The target is a manganese transport regulator from Eubacteriales, and the sequence used here may be one domain of it. Its site is a mostly helical surface, edged by loops, where hydrophobic patches lie among polar and charged side chains. The binder is a helical minibinder of 66 residues.

Target sequence: MKVLESGEDYLETILILQQRGGTVRSVDVAAKMKVSKASVSVAMKNLRAGGYVKMGNNHEIVLTPQGRQLAETMYERHQLFSNILAGLGVDGEVALRDACRIEHALSAESFKALKGYFMKNGVDPPEKEKWTGDAQKT

Starting binder: SAQKAFFDLLRANSKAHAFLGKNAFDDKKVEAFEQEQVAELRKLGLSDEHVARFKNAFPAKQKFYQ

Backbone model:
Amino acid sequence: MKVLESGEDYLETILILQQRGGTVRSVDVAAKMKVSKASVSVAMKNLRAGGYVKMGNNHEIVLTPQGRQLAETMYERHQLFSNILAGLGVDGEVALRDACRIEHALSAESFKALKGYFMKNGVDPPEKEKWTGDAQKT
Amino acid sequence: SAQKAFFDLLRANSKAHAFLGKNAFDDKKVEAFEQEQVAELRKLGLSDEHVARFKNAFPAKQKFYQ
Repeated sequence: MKVLESGEDYLETILILQQRGGTVRSVDVAAKMKVSKASVSVAMKNLRAGGYVKMGNNHEIVLTPQGRQLAETMYERHQLFSNILAGLGVDGEVALRDACRIEHALSAESFKALKGYFMKNGVDPPEKEKWTGDAQKT
Repeated sequence: SAQKAFFDLLRANSKAHAFLGKNAFDDKKVEAFEQEQVAELRKLGLSDEHVARFKNAFPAKQKFYQ
């Protein structure tokens, strides 16, 4: 089952809530995303059927390895794009909202290229005609 | 240069995400962190306008982690 954009948002939210520590439950997700507990229940059933989450002890929501991978991918994309927009002077709420939209829109290939550019040029960007193209260095 | 300032802001905002992921509900730590980042950006030579971009984005970032 292919994960929808809303499913990716749920996975990212579970990951973010885990950073606080403690148990992540449906009520925590509903509060964070400002949706009903019924909507969370439907989303969790779909994500469980897809192999992205399980129910742990005491109704804990637990990311599977596959779910964690996708959540970490979405979170990394969100951070990068929100930070790019904020650095360019976009209003903070707009930057976060637009980052949430952009993070789902890209292929893994396109994101890898963008991330590579920004990580490679973190000190000073090179001039275009002098790009090294060091794809073989890892 | 404008490119250097952008990458300095990118790094500061990335540090802010990491910090806020664990500390967004501790207003005293959050205020201290913001002040430390602003001071570091000024040491790096960023203009008041560029520093303002970090400061203006920061409340929404804190809210995102709350």

Every structure here is a computed model of the complex, and effects on binding are estimated from those models rather than measured. Each variant is made from the parent, meaning the best design so far.

The first variant, p.Lys63Tyr, is predicted to bind far worse than the starting design. Lys63, in binder helix 3, only grazes target Glu93, yet with tyrosine the binder cannot be placed reliably. A bulky neutral ring may suit this acidic neighbour poorly.

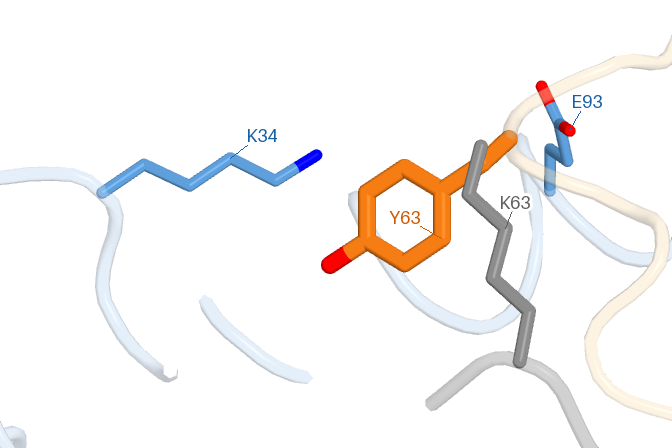
The p.Lys63Tyr variant is overlaid on the parent's pose near target Lys34 and Glu93, with the old side chain gray, the new one orange and target residues blue. In every panel, a dashed line is a polar contact in that particular model; only those that persist from model to model count as bonds in the text.

In helix 1, p.Arg11Leu is expected to reduce affinity sharply. The arginine donates a hydrogen bond to the backbone of target Gly122. Leucine's side chain cannot do so, and the variant has no dependable binding mode, which suggests that the position needs a long polar or cationic residue.

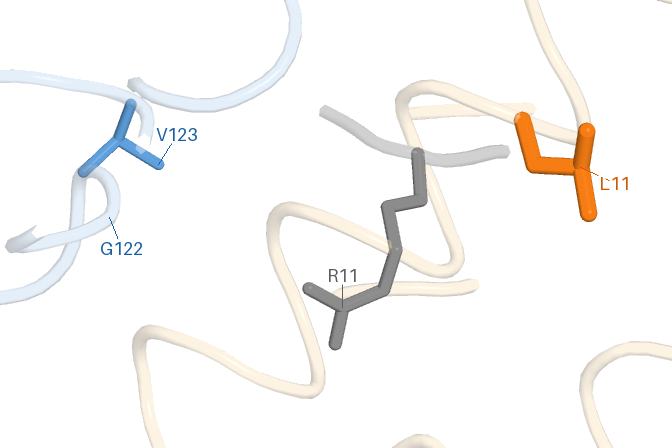
The p.Arg11Leu replacement is shown with target Gly122 and Val123.

Predicted binding is greatly reduced by p.Tyr65His. Near the end of helix 3, the binder's tyrosine rests against target Ile16 and Tyr75 and hydrogen-bonds to the latter. Histidine leaves the pose uncertain, perhaps because its smaller, more polar ring cannot fill both roles.

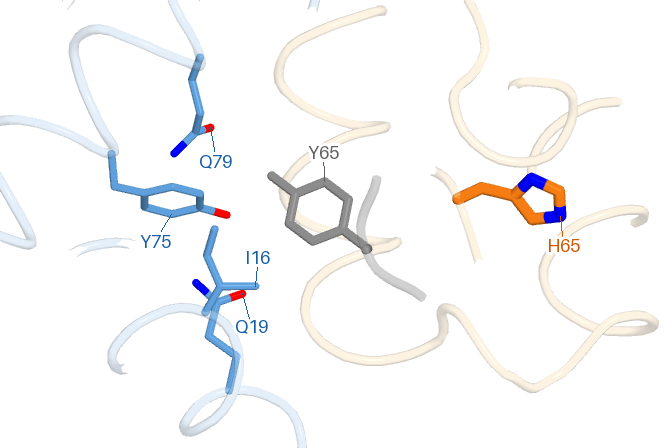
The p.Tyr65His variant is overlaid on the parent's pose beside target Ile16, Gln19, Tyr75 and Gln79.

With p.Gln3Val, predicted binding is essentially unchanged. Neither side chain makes lasting contact with the target from the start of helix 1, and the parent keeps glutamine.

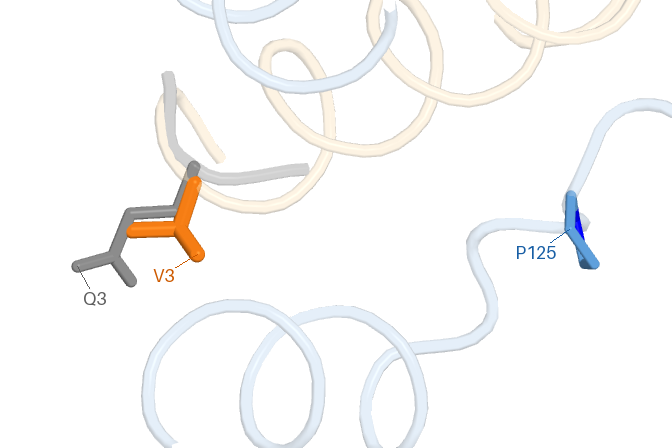
The p.Gln3Val replacement is shown with target Pro125.

The p.Ala60Glu variant is predicted to bind much worse. The alanine, in helix 3, sits against target Gly92 and Glu93, whereas glutamate yields no trustworthy pose. Crowding and repulsion from target Glu93 are both plausible causes.

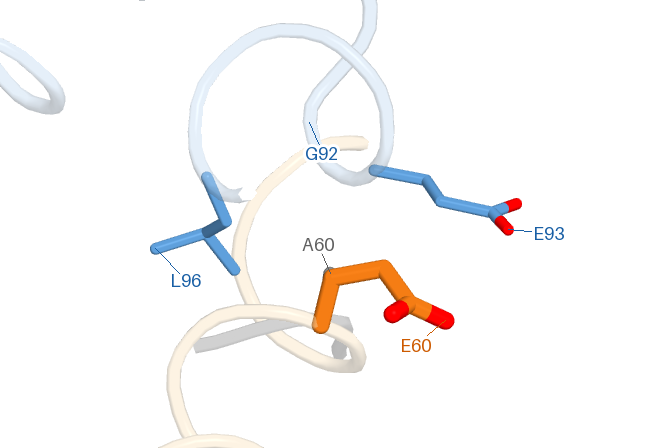
Target Gly92, Glu93 and Leu96 are drawn around p.Ala60Glu.

Shrinking the same residue with p.Ala60Gly is also expected to hurt badly. The binder's placement is again uncertain. Glycine removes the methyl group facing target Gly92 and Glu93 and tends to loosen helices, so small size alone appears insufficient.

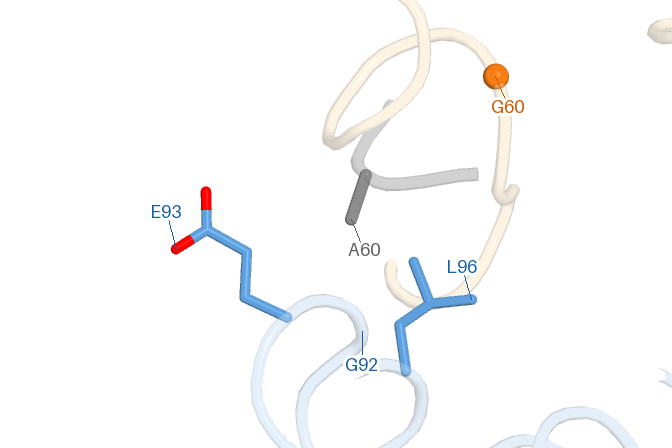
The p.Ala60Gly variant is overlaid on the parent's pose near target Gly92, Glu93 and Leu96.

The replacement p.Asn13Leu is expected to enhance affinity greatly. In helix 1, the asparagine lies against target Asn83 without hydrogen-bonding to it. Leucine keeps that contact and reaches target Ala86, probably covering the surface at a lower cost in shed water. Nearby, binder Phe7 gains target Tyr117, binder Leu10 gains target Val123, and binder Arg11 bonds to the backbone of target Asn121, although binder Phe6 leaves target Ile84. This variant becomes the parent.

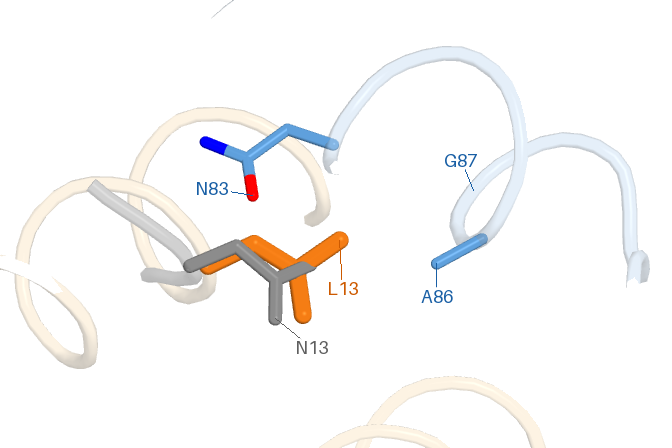
The p.Asn13Leu replacement is shown with target Asn83, Ala86 and Gly87.

Predicted binding is improved by p.Pro59Ala, which is carried forward. Neither residue steadily touches the target, so the benefit may come from relieving proline's distortion of helix 3. Binder Asn56 gains a hydrogen bond to target Asp91, while binder Arg53 leaves target Leu88 and the backbone of binder Tyr65 loses its bond to target Arg20.

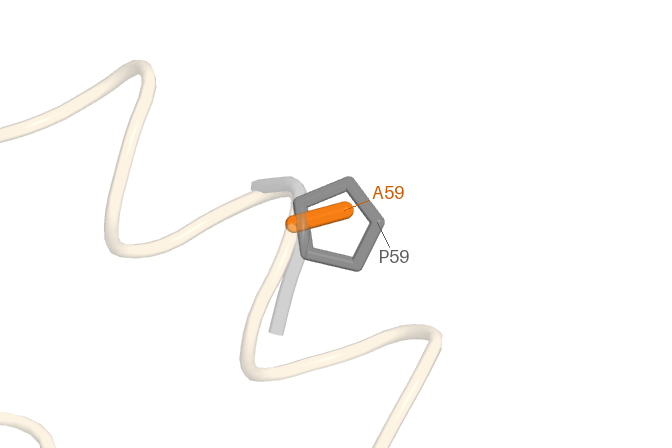
The p.Pro59Ala replacement is shown, with no target residue near enough to draw.

The p.Ala60Asn variant is predicted to bind far worse than this parent. Like alanine, asparagine meets target Gly92 and Glu93, but the salt bridge that binder Lys63 now makes with target Glu93 is lost. Taken with glutamate and glycine, this points to a snug space suited to a methyl group.

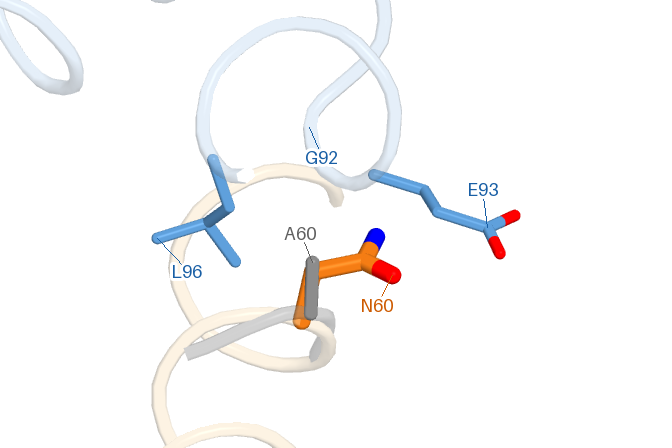
Target Gly92, Glu93 and Leu96 are drawn around p.Ala60Asn.

In helix 2, p.Ala39Ser leaves predicted binding about the same. Neither alanine nor serine engages the target consistently, and the replacement is not kept.

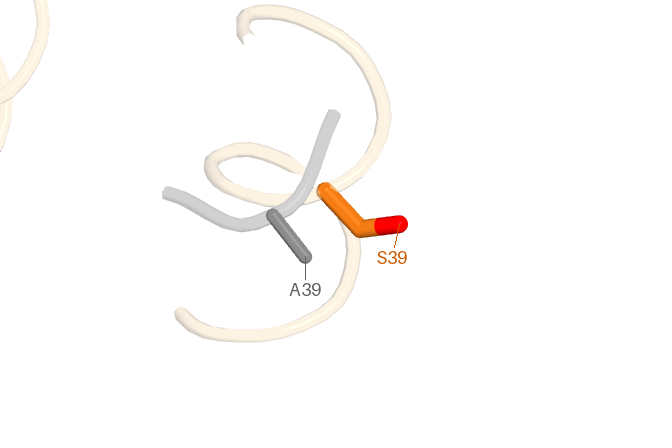
The p.Ala39Ser replacement appears without target residues, none being close enough to draw.

Adding a hydroxyl through p.Phe7Tyr is expected to reduce affinity. The helix 1 phenylalanine nestles against target Tyr117, Phe118 and Asn121, and tyrosine trades target Tyr117 for Val123. Binder Arg11 leaves target Val123 and bonds to the backbone of target Gly122, while the backbone of binder Tyr65 regains target Arg20. These bonds apparently fail to repay a less favorable seating of the ring.

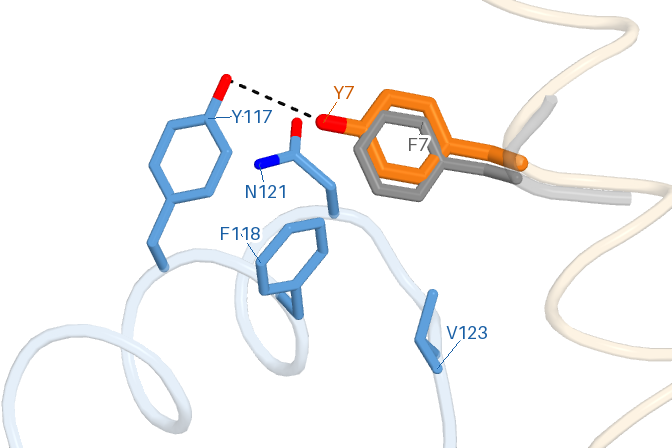
The p.Phe7Tyr replacement is shown with target Tyr117, Phe118, Asn121 and Val123.

The p.Lys61Ile variant is predicted to bind better and becomes the parent. The helix 3 lysine hydrogen-bonds to target Asn83, whereas isoleucine only brushes target Asn83 and Leu96. Binder Ser14 takes up a bond to target Asn83, and binder His17 loses its bond to target Ser82. The gain may reflect removing a charge from the interface while keeping the target's amide satisfied.

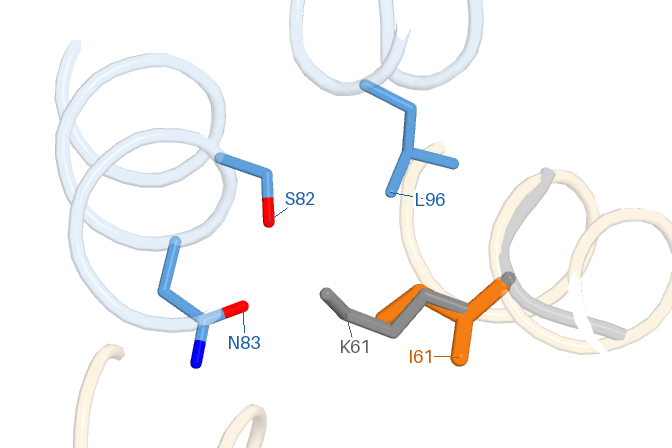
Target Ser82, Asn83 and Leu96 are drawn around p.Lys61Ile.

Little change in affinity is expected from p.Arg11Lys, and arginine stays. Lysine keeps the contact with target Gly122 but loses the hydrogen bond to the backbone of target Asn121. Given the earlier result with leucine, a long, positively charged side chain seems more important than that particular bond.

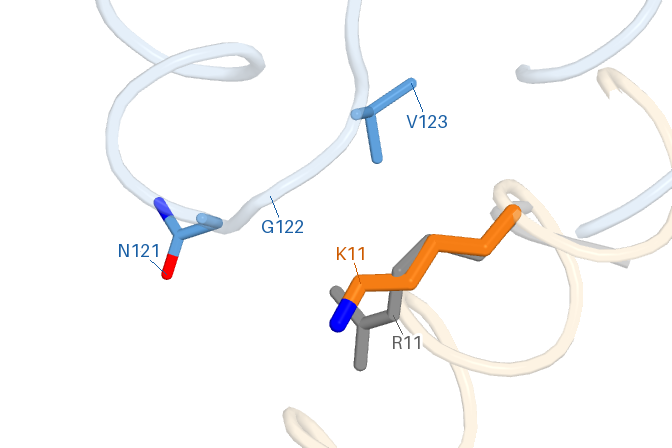
The p.Arg11Lys replacement is shown with target Asn121, Gly122 and Val123.

The reversion p.Leu13Asn is expected to hurt severely. Both residues touch target Asn83, but with asparagine, binder Ser14 loses its bond to that residue, even as binder Phe7 gains target Val123. Leucine may therefore support the neighbouring hydrogen bond as well as provide nonpolar cover.

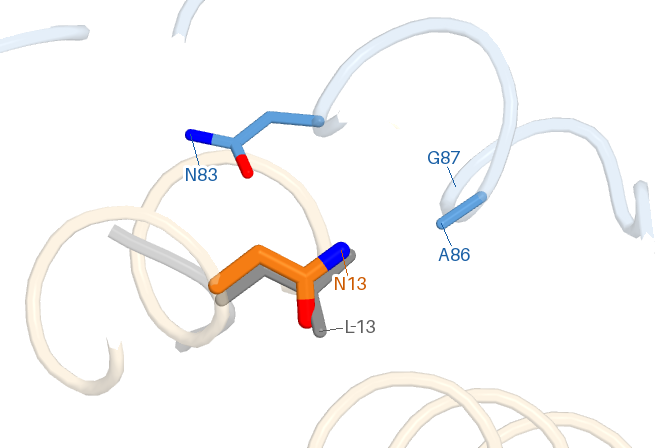
Target Asn83, Ala86 and Gly87 are drawn around p.Leu13Asn.

Predicted binding holds roughly steady with p.Lys63His, which is not adopted. The lysine's salt bridge to target Glu93 gives way to a hydrogen bond from histidine. A polar partner of suitable shape seems enough here, a role that the larger tyrosine apparently does not fill in the starting design.

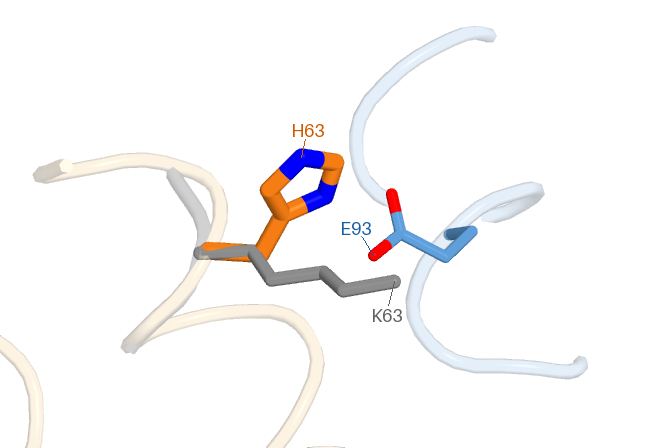
The p.Lys63His replacement is shown with target Glu93.

A large loss of affinity is predicted for p.Leu10Glu. The helix 1 leucine fits among target Asn83, Ile84, Phe118 and Val123, and glutamate abandons them for target Met119. Binder Phe6 loses target Leu88, and binder Phe7 loses target Tyr117 and Phe118. New contacts from binder Gln3 to target Asn121 and from binder Phe6 to target Gly122 suggest that the helix shifts to avoid burying a charge.

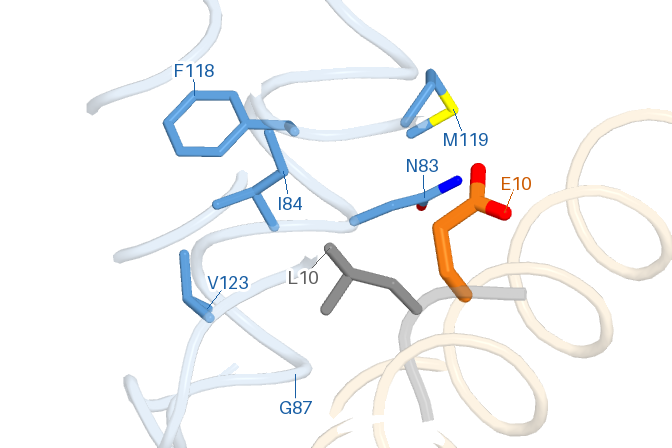
Target Asn83, Ile84, Gly87, Phe118, Met119 and Val123 are drawn around p.Leu10Glu.

The p.Phe64Tyr variant is predicted to bind about as well as the parent, which stays. In helix 3, either residue lies against target Ile16, His78 and Leu96 and bonds through its backbone to target Lys32. Tyrosine adds hydrogen bonds to target Glu12 and His78, but these may merely repay the cost of taking its hydroxyl out of water.

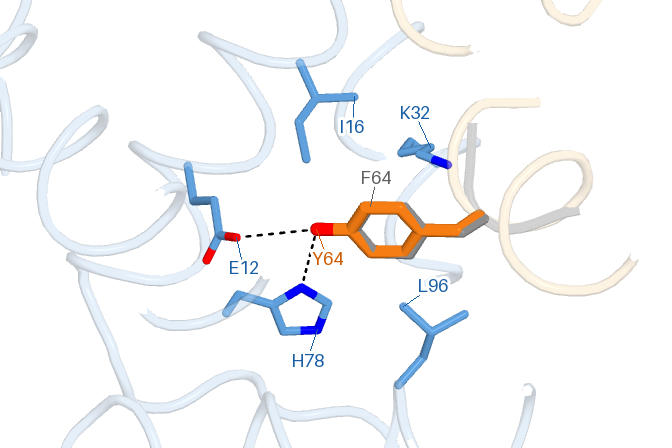
The p.Phe64Tyr replacement is shown with target Glu12, Ile16, Lys32, His78 and Leu96.

With p.Tyr65Asp, predicted binding is much reduced. The tyrosine's contacts with target Ile16 and Tyr75 vanish, and aspartate makes only a backbone hydrogen bond to target Arg20. Binder Phe6 loses target Ile84, binder Ser14 switches from target Asn83 to the backbone of target Asp124, and binder His17 meets target Pro126. Such distant changes, with the histidine result, suggest that this tyrosine helps orient the whole binder.

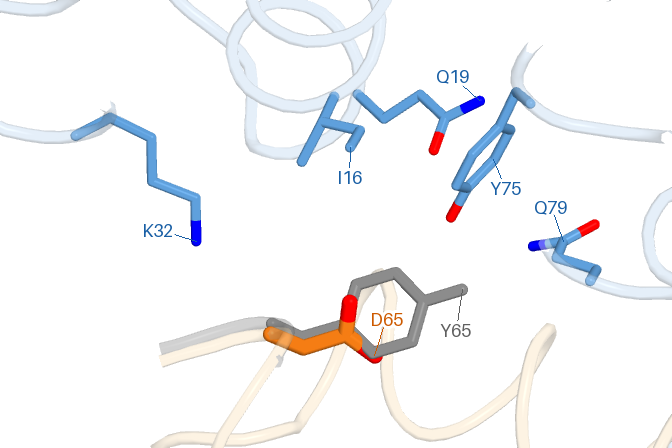
Target Ile16, Gln19, Lys32, Tyr75 and Gln79 are drawn around p.Tyr65Asp.

The best design is p.Asn13Leu + p.Pro59Ala + p.Lys61Ile. It is predicted to bind far better than the starting design, and its interface is modelled with confidence.

Final binder: SAQKAFFDLLRALSKAHAFLGKNAFDDKKVEAFEQEQVAELRKLGLSDEHVARFKNAFAAIQKFYQ

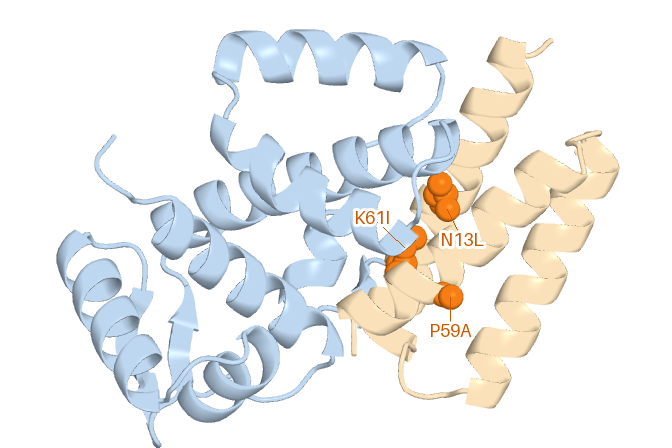
The final complex shows the target in pale blue and the binder in pale orange, with side chains that differ from the start as orange spheres.

The predictions favor a binder that holds this target with two helices. On helix 1, binder Phe6, Phe7, Leu9 and Leu10 form a nonpolar face over target Ile84, Gly87, Leu88, Tyr117, Phe118 and Val123. Binder Leu13 covers target Asn83, binder Ser14 and His17 hydrogen-bond to it, and binder position 11 suits arginine or lysine. On helix 3, the models favor alanine at 59 and 60, isoleucine over lysine at 61, and lysine or histidine at 63 to pair with target Glu93. Phenylalanine or tyrosine at binder position 64 and tyrosine at 65 supply the aromatic contacts around target Ile16.

The same predictions advise against giving the binder a hydroxyl on the ring at 7, a negative charge at 10, leucine at 11, asparagine at 13, proline at 59, a larger or smaller residue at 60, tyrosine at 63, or a smaller polar residue at 65. Extra hydrogen bonds alone need not improve predicted binding, and the modelled gains here all come from well-placed nonpolar residues that sit comfortably in a helix.